A glutamate sits beside an asparagine in a short loop between two strands of the target, a transglycosylase SLT domain-containing protein. This loop, its flanking strands and the neighbouring helices form the site for an antibody Fv. Every structure and binding outcome here is a computational prediction, not a measurement.

Target sequence: MKNVLLVGLLALTSSAIAQDCFEMAGRDYHIEPDLLRAISFRESSWRPDAMNVVSNESYAVGMMQIHSQNFSHLAQYGITPGNLYRDPCMNVYTGAYYLAIAFKRWGYSWRAVGAYNAGFRETEAQERKRQKYAQEIQAIYIGIKKNAPPE

Starting antibody: VH: EVQLVESGGALVQPGRSLRLSCAASGFIFSAHSMHWVRQAPGKGLEWVSGIYEVIDRKGYADSVKGRFTISRDNAKNSLYLQVNSLRAEDTALYYCVKFPNYYEDSSDPDYNQDYWGQGTLVTVSS VL: DIVMTQFPLSLPVTPGEPASISCRSSQSVLTSDGNNLLDWYLQKPGQSPQLLIYLASNRASGVPDRFSGSGSGTDFTLKISRVEAEDVGVYYCMQDLKPYTFGQGTRLEIK

A model of the two together, with the target as the first chain:
């Protein structure tokens, strides 16, 4: 069957494409790609079809867990909720966009990384949530760096 | 100005079918979940069905599961409810609804607003 | 399903006096991020419902400050500090945690 030979050829090409979304978004937003990978792992375990439902109207979708409260804002720029769910690269770019906003506000800092999850509200409770999230991301990031190929 | 305009309600016999429609304008339709709520004459409000921003997420009240089908067409800013195997207890005014959402950091006024149409009347009588 | 129970079901009020409506849910509507998913609606005679209060205590746009909401978890209250003639109608609480359920309604009337 000629289809068996074609399937084998497609399998050889698929692995080279898998990393490009984090590398491209990181380059475009000036964010280290492994930081985006660390956030994506914590948020979705790198699952492009992930959905976390808190309530009817509160849920997060995809690789970077883009929350439904952002859907109207993003749709103004042509980023529809359906595409955030179906397109993993668009999801990663959108996550990088929100992380870049946090870095603009609080600098390249772990506090800004914490804001990805806990927002910018300045209360003791939110600061503790930011700190906890940042510690989790930092641990994952270090683990990814230890497994990266030598430069 | 936001508008939700329902249509398709009629007087029908039990066992018949109708297609209810809702035309939306004045907000970013594709960015919000949309819902049907009904109210029987002289009675309270009952949520019937909802369809969310991502295409495969839908919900139905137990009283209508298997008989009603919700859908949306984002290109036409339209919400639909196919109502099959109608019963006397389905007699109600059917509202097209956008419920409020919670959000902390958005300046979008639509998230914390509800929008209701005027309703379309379905009467099921032999 | 989460059952929403309102009381009283009928509330005659003299104009200018306060009114209070209670809503109890069969299970907590407080999410893990600290939000009470409880809304209040008013349906005036001959009109569609309209939002008064969202997330237990936030007034919707254009709602007068004589309306206030309070409560957490399973017990919620809507208060009107000074009832006016335009406040006549049926008040519903609604939970939106899963899926959506309304209370039976409280009919507020001027006596």
């Amino acid at each position: 069957m000629k289809n068996v030979l074609l399937v084998g050829l497609l399998a050889l090409t698929s692995s080279a494409i898998a990393q490009d979304c984090f590398e491209m978004a990181g380059r475009d937003y000036h964010i280290e790609p492994d930081l985006l990978r660390a956030i994506s792992f914590r948020e979705s375990s790198w699952r492009p079809d992930a959905m976390n439902v808190v309530s009817n109207e509160s849920y997060a979708v995809g690789m970077m867990q883009i929350h439904s409260q952002n859907f109207s804002h993003l749709a103004q720029y042509g980023i529809t909720p359906g595409n955030l769910y179906r397109d993993p690269c668009m999801n990663v770019y959108t996550g990088a966009y929100y992380l870049a906003i946090a870095f603009k506000r609080w600098g390249y800092s772990w506090r800004a990384v914490g804001a990805y999850n806990a927002g910018f509200r300045e209360t003791e409770a939110q600061e503790r949530k930011r700190q906890k999230y940042a510690q989790e991301i930092q641990a994952i990031y270090i683990g990814i760096k230890k497994n990266a190929p030598p430069e | 100005e936001v508008q939700l305009v329902e249509s398709g309600g009629a007087l029908v016999q039990p066992g018949r079918s109708l297609r209810l429609s809702c035309a939306a304008s004045g907000f970013i339709f594709s960015a919000h979940s949309m819902h049907w709520v009904r109210q029987a004459p002289g009675k309270g409000l009952e949520w019937v069905s909802g369809i969310y921003e991502v295409i495969d997420r839908k919900g139905y009240a137990d009283s209508v599961k298997g008989r009603f089908t919700i859908s949306r067409d984002n290109a036409k800013n339209s919400l639909y409810l196919q109502v099959n195997s109608l019963r006397a207890e389905d007699t109600a005014l059917y509202y097209c609804v956008k419920f409020p959402n919670y959000y902390e950091d958005s300046s979008d006024p639509d998230y914390n607003q509800d929008y209701w149409g005027q309703g379309t009347l379905v009467t099921v009588s032999s | 399903d989460i059952v929403m129970t309102q009381f009283p079901l009928s509330l005659p009020v003299t104009p200018g006096e306060p009114a209070s409506i209670s809503c109890r849910s069969s299970q907590s509507v407080l999410t893990s991020d600290g939000n009470n998913l409880l809304d209040w609606y008013l349906q005036k005679p001959g009109q569609s419902p309209q939002l008064l209060i969202y997330l237990a205590s936030n007034r919707a746009s254009g709602v007068p400050d004589r309306f206030s909401g309070s409560g957490s978890g399973t017990d919620f209250t809507l208060k009107i500090s000074r009832v006016e003639a335009e406040d006549v109608g049926v008040y519903y609480c609604m939970q939106d945690l899963k899926p959506y359920t309304f209370g039976q309604g409280t009919r507020l009337e001027i006596k």

H: and L: mark the antibody's heavy and light chains, each numbered sequentially, and residues without a prefix belong to the target. The loop pair is N56 and E57. Each trial alters the incumbent, the best design so far, and is compared with it.

## Trial 1

Problem: Is binding diminished in the H:D56T + H:S107D + L:Y100R variant?

Solution: No; it is predicted to be enhanced. In CDR-L3, L:Y100 lies against N56 and E57 and hydrogen-bonds to the glutamate. Arginine brings a complementary charge and forms a salt bridge with E57, although the bond from H:H35 to E57 disappears. In CDR-H3, H:D107 bonds to H73, where serine has no steady contact, while H:T56 only grazes M51 and Y85. The salt bridge and the H73 bond plausibly share the credit. All three substitutions enter the incumbent.

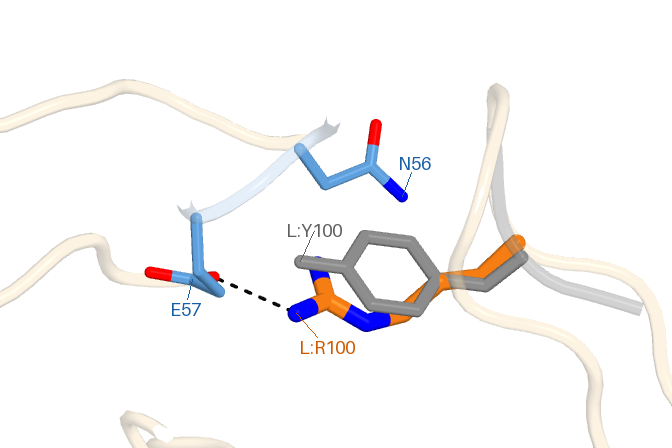
L:Y100R beside N56 and E57, with the old side chain gray, the new one orange and target residues blue. Only one of the repeated predictions is pictured each time, with dashes for its possible hydrogen bonds; only those that persist from model to model count as bonds in the text.

## Trial 2

Problem: How would H:V54Y + H:D107T change the interaction?

Solution: It would greatly weaken it, by prediction, and no reliable bound structure emerges. H:V54 of CDR-H2 nestles among M51, Y59, P81 and Y85, where tyrosine may be too large. Threonine also removes the carboxylate that bonds to H73. The incumbent stays.

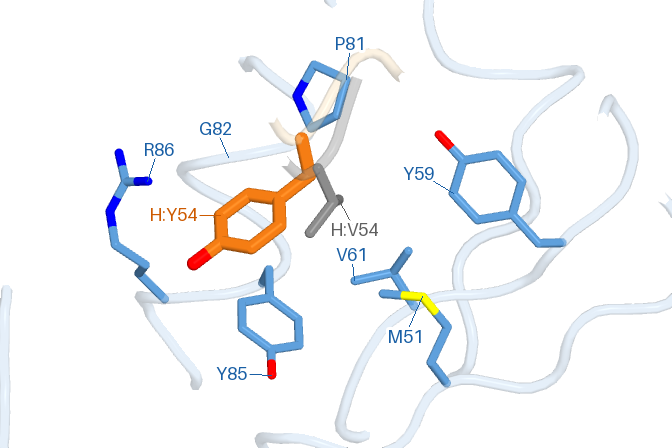
H:V54Y among M51, Y59, P81 and Y85.

## Trial 3

Problem: Is H:H32Y + H:P100V + H:N112G worth making?

Solution: Probably, yes; a gain in binding is predicted. H:H32 of CDR-H1 only brushes the helical S72, whereas the longer tyrosine rests against it and adds a hydrogen bond. In CDR-H3, H:V100 gives up proline's faint touch on E57, and position 112 makes no steady contact either way. Tyrosine is the visible explanation, but the other two could affect loop shape. All three are carried forward.

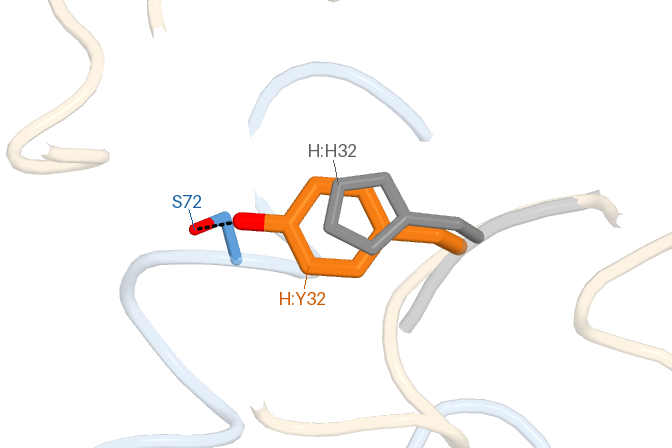
H:H32Y next to S72.

## Trial 4

Problem: Does binding diminish with H:I28M + H:S30F + H:A31K?

Solution: Yes, sharply, in the prediction. H:I28 leans on A75 and Q76, a contact methionine fails to keep. The small H:S30 and H:A31 only skim the target. Their replacements reach further, H:F30 to A75 and H:K31 to S72, but H:Y32 loses its hold on S72. The larger side chains may displace CDR-H1 from the helix. None is kept.

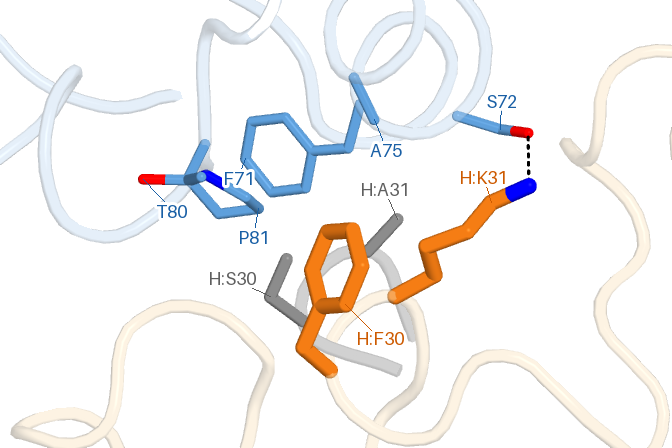
H:A31K and H:S30F near F71, S72, A75, T80 and P81.

## Trial 5

Problem: What would H:Y52H + H:N101L + L:K98Q do to the interaction?

Solution: It is expected to become much weaker, with no trustworthy placement of the antibody. H:Y52 of CDR-H2 lies against N56, and histidine offers a smaller, more polar ring. H:N101 merely grazes S72. L:K98 bonds to N56 through its backbone, which glutamine could also do, so the old contacts leave the cause uncertain. The incumbent stands.

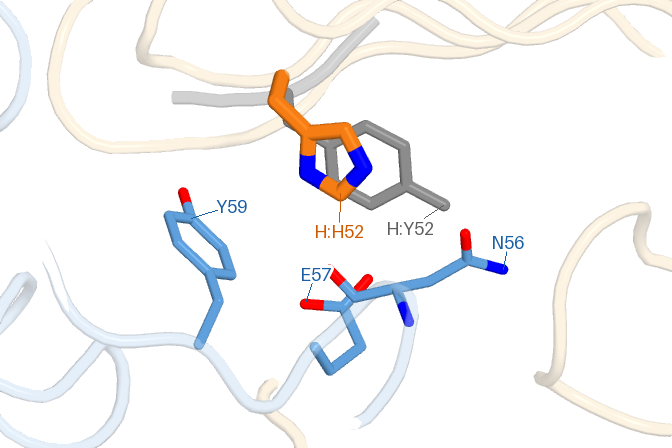
H:Y52H near N56, E57 and Y59.

## Trial 6

Problem: Would H:Y102F + H:D107L + L:R100K be worthwhile?

Solution: Probably not; binding is predicted to fall. Lysine preserves the salt bridge to E57, and H:102 has no steady contact with either ring. Leucine cannot make the hydrogen bond from H:D107 to H73 and only brushes Q76. H:Y32 also loses its bond to S72. New bonds from H:H35 to E57 and H:Y52 to N56 apparently do not compensate, and the variant is dropped.

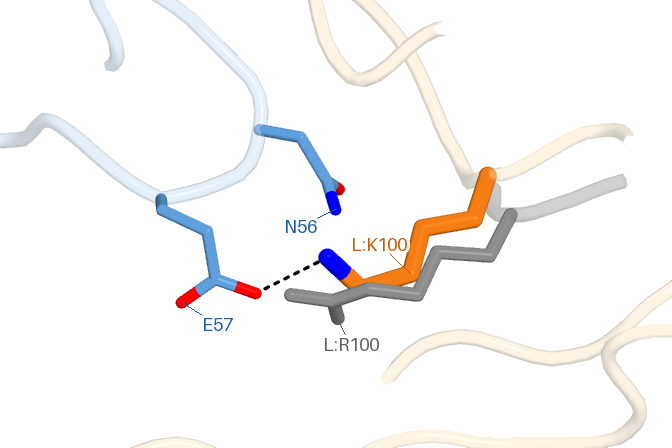
L:R100K beside N56 and E57.

## Trial 7

Problem: Is binding diminished in the H:Y52H + H:E53F variant?

Solution: Yes, it is predicted to be greatly diminished, and the complex cannot be modelled with confidence. H:E53 sits close to the like-charged E57, but it also hydrogen-bonds to Y59 and lies against F71 and P81. Phenylalanine removes the repulsion at the price of side-chain hydrogen bonding and added bulk. The smaller ring facing N56 may contribute too. Neither is retained.

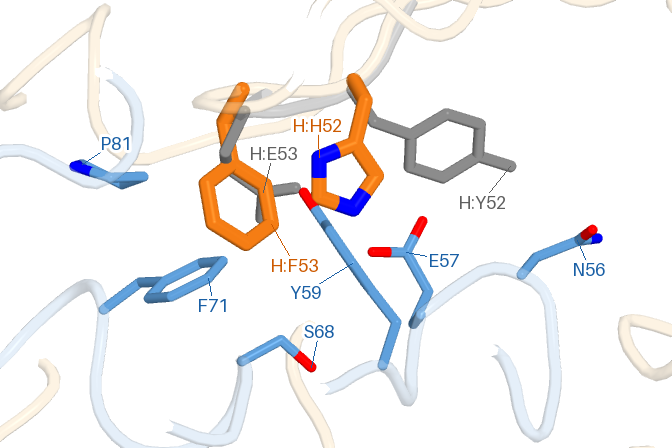
H:E53F and H:Y52H laid onto the incumbent's pose, near N56, E57, Y59, F71 and P81.

## Trial 8

Problem: How would H:S33D + H:N101F + L:R100Q affect the interaction?

Solution: It would likely weaken it severely, and no dependable pose is found. H:S33 hydrogen-bonds to E57 and L:R100 balances that glutamate's charge. Turning one into an acid and making the other neutral probably leaves E57 in hostile surroundings. H:F101 also adds bulk near S72. The incumbent remains.

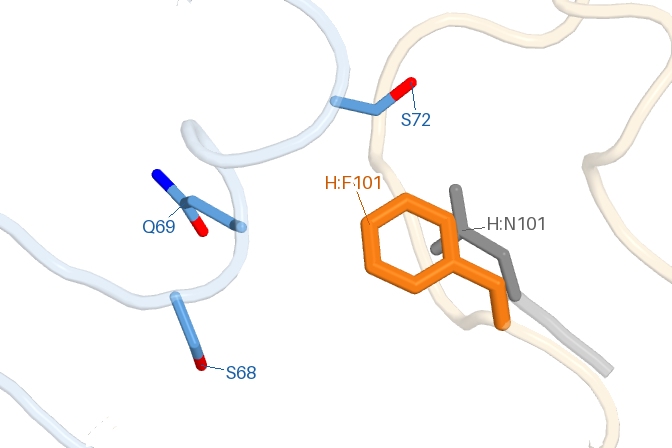
H:N101F laid onto the incumbent's pose, near S68, Q69 and S72.

## Trial 9

Problem: Is there a case for H:V54A + H:R57F?

Solution: Probably not; a large drop is predicted, with the binding arrangement left uncertain. Alanine would cover less of M51, Y59 and Y85 than valine does. H:R57 stretches along M51, V53 and Y59 and bonds to the N56 backbone, a bond a phenyl ring cannot make. Either loss could be responsible, and both residues stay as they were.

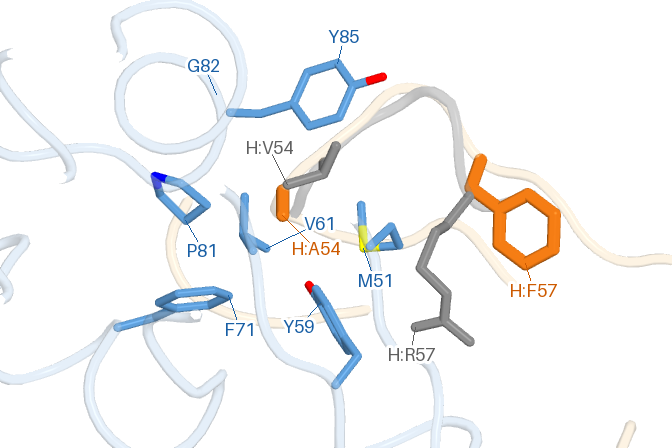
H:V54A and H:R57F near M51, Y59, P81 and Y85.

## Trial 10

Problem: Does H:S30A + H:Y52H + H:Y103F diminish binding?

Solution: Yes, heavily, according to the prediction. H:H52 keeps contact with N56 and even bonds to its backbone, while H:A30 still just grazes P81. In CDR-H3, H:Y103 rests on H67 and Q69, but phenylalanine trades H67 for S58. Meanwhile H:V54 loses Y59, and H:Y32 loses its bond to S72. Every variant carrying H:Y52H fares badly, which suggests that tyrosine matters, though the substitution is never tested alone. The incumbent holds.

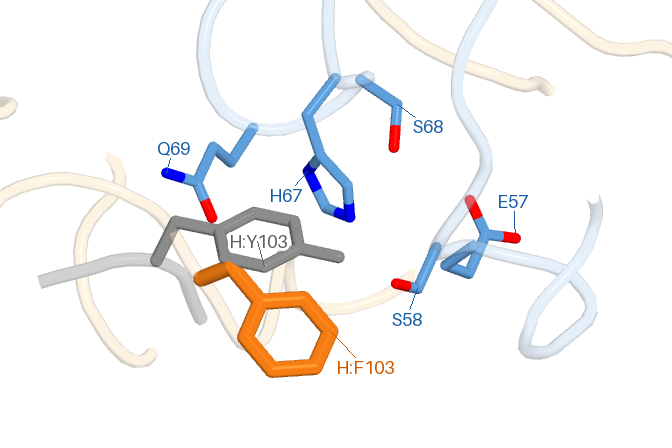
H:Y103F near S58, H67 and Q69.

## Trial 11

Problem: How would H:S30T + H:S33Q + H:D107W alter the interaction?

Solution: The prediction is a much weaker one. H:T30 settles against T80, and H:W107 covers H73 and Q76, bonding to Q76 where aspartate bonds to H73. However, the longer H:Q33 abandons serine's bond to E57 for the N56 backbone, and H:Y32 comes away from S72. The new contacts seem a poor exchange for those they displace. Nothing is carried forward.

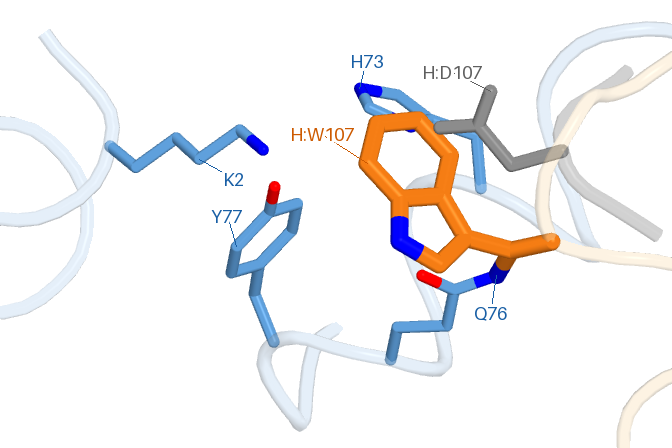
H:D107W near H73, Q76 and Y77.

## Trial 12

Problem: Is H:A31S + H:Y52L + L:R100Y worth adopting?

Solution: Probably not; binding is predicted to fall steeply, and no credible complex is obtained. Leucine removes the flat ring against N56, and serine adds a hydroxyl near F71, S72, A75 and P81. Restoring L:Y100 forfeits the salt bridge, but the starting design accommodates that tyrosine, so it may not explain the whole loss. The incumbent is unchanged.

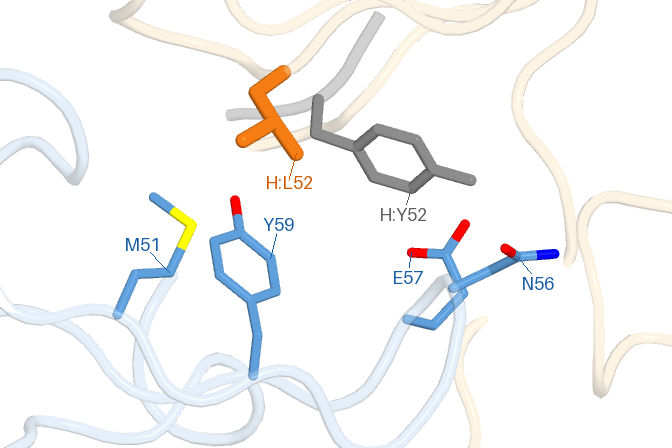
H:Y52L laid onto the incumbent's pose, near M51, N56, E57 and Y59.

## Trial 13

Problem: Is binding diminished by H:Y32S + H:E53R + L:D96E?

Solution: Yes, a large loss is predicted, and the pose is unreliable. Arginine at H:53 might attract E57, but it could crowd the place where glutamate meets Y59, F71 and P81. H:S32 lacks the ring that reaches S72. Lengthening L:D96 may upset its bonding to N56 while keeping a negative charge near E57. All three are discarded.

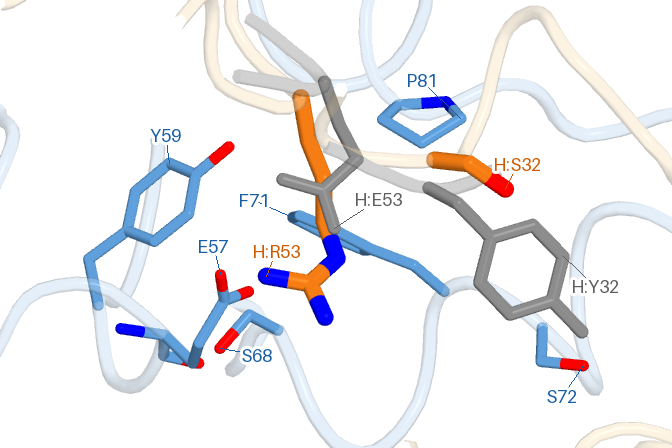
H:E53R and H:Y32S laid onto the incumbent's pose, near E57, Y59, F71, S72 and P81.

## Trial 14

Problem: What effect would H:S30M + H:R57M + H:N101L have on the interaction?

Solution: It is predicted to weaken considerably. H:M57 keeps arginine's contacts with M51 and Y59 but loses V53 and the bond to the N56 backbone. H:M30 reaches A75 and T80, while H:I28 lets go of A75. H:L101 puts a nonpolar group against charged E57, and H:V54 loses M51 and its backbone bond to Y59. Extra hydrophobic contact appears not to replace polar anchoring. The incumbent stays.

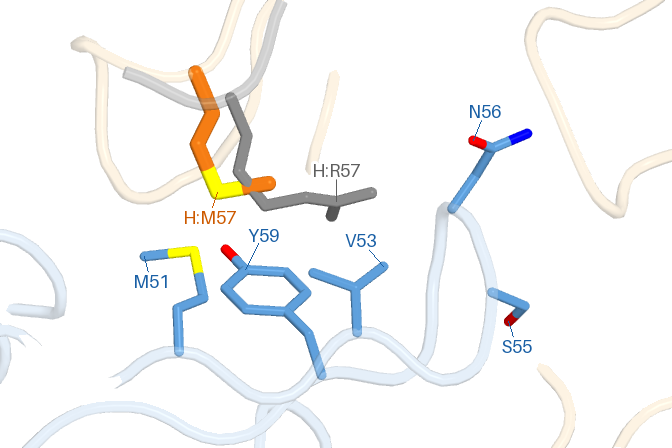
H:R57M near M51, V53, N56 and Y59.

## Trial 15

Problem: Does H:T56L + H:Y103E + L:L97M merit a place in the binder?

Solution: Probably not; predicted binding falls a long way, with no convincing bound structure. H:E103 removes the ring lying on H67 and Q69 and brings another acid into the neighbourhood of E57. That is the likeliest cause, since H:T56 and L:L97 touch the target only lightly, but it is not isolated. None is adopted.

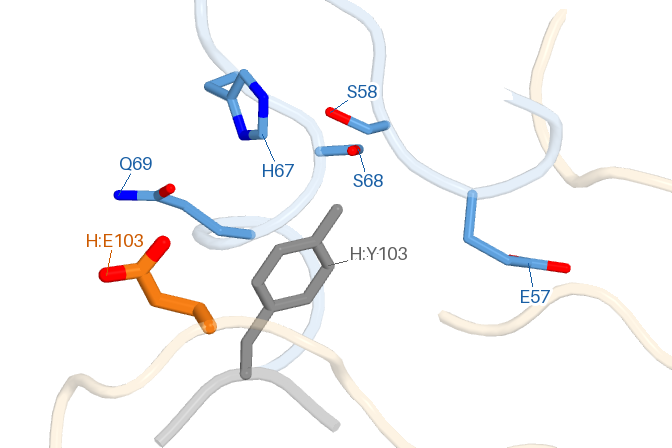
H:Y103E near E57, S58, H67 and Q69.

## Trial 16

Problem: Is binding diminished in the H:Y32F + H:I55E variant?

Solution: No; it is predicted to be enhanced. H:I55 of CDR-H2 has no steady contact, whereas glutamate forms a salt bridge with the helical R86. H:F32 gives up the hydrogen bond to S72 but still rests against it, suggesting that the ring matters more than the hydroxyl. The H:S106 backbone also gains bonds to S72 and H73, and H:Y102 meets E57. The salt bridge plausibly drives the gain, though neither substitution is tested alone. Both are kept.

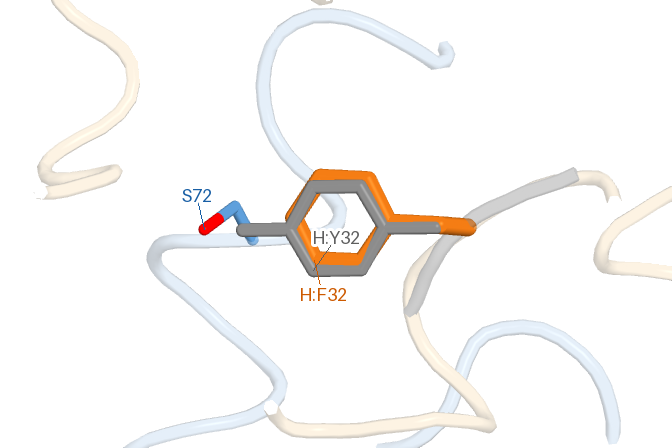
H:Y32F next to S72.

## The resulting design

The best design overall is that of trial 16, predicted to bind far better than the start and modelled with a confident interface. Its net substitutions are H:H32F + H:I55E + H:D56T + H:P100V + H:S107D + H:N112G + L:Y100R.

Final antibody: VH: EVQLVESGGALVQPGRSLRLSCAASGFIFSAFSMHWVRQAPGKGLEWVSGIYEVETRKGYADSVKGRFTISRDNAKNSLYLQVNSLRAEDTALYYCVKFVNYYEDSDDPDYGQDYWGQGTLVTVSS VL: DIVMTQFPLSLPVTPGEPASISCRSSQSVLTSDGNNLLDWYLQKPGQSPQLLIYLASNRASGVPDRFSGSGSGTDFTLKISRVEAEDVGVYYCMQDLKPRTFGQGTRLEIK

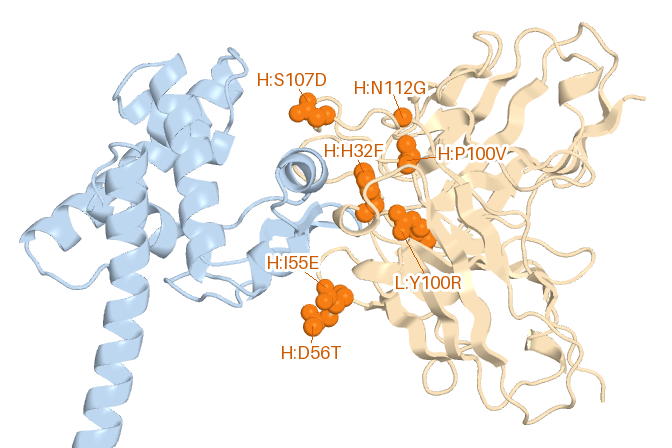
The final complex, with the target pale blue, the binder pale orange and side chains that differ from the start as orange spheres.

## What the target wants

Because substitutions come in groups, preferences at single positions are inferences. The predictions favor a close polar fit around the target's loop. E57 is served by a positive charge at L:100, with arginine in the best design, and a small hydroxyl at H:33. N56 is held by the H:Y52 ring, L:D96, the L:K98 backbone and H:R57, whose long chain also lines the adjoining strands.

Nearby, the predictions favor a medium-sized hydrophobic valine at H:54 against M51, Y59 and Y85, and glutamate at H:53 for Y59, despite its closeness to E57. Along the helices they favor H:I28 against A75 and Q76, an aromatic ring at H:32 for S72, and tyrosine at H:103 for H67 and Q69. Acids at H:55 and H:107 pair with R86 and H73, respectively.

The predictions argue against adding acids near E57, enlarging H:30, H:31 or H:33, resizing H:V54 and replacing H:Y52. Above all, they discourage trading established polar contacts for more hydrophobic surface.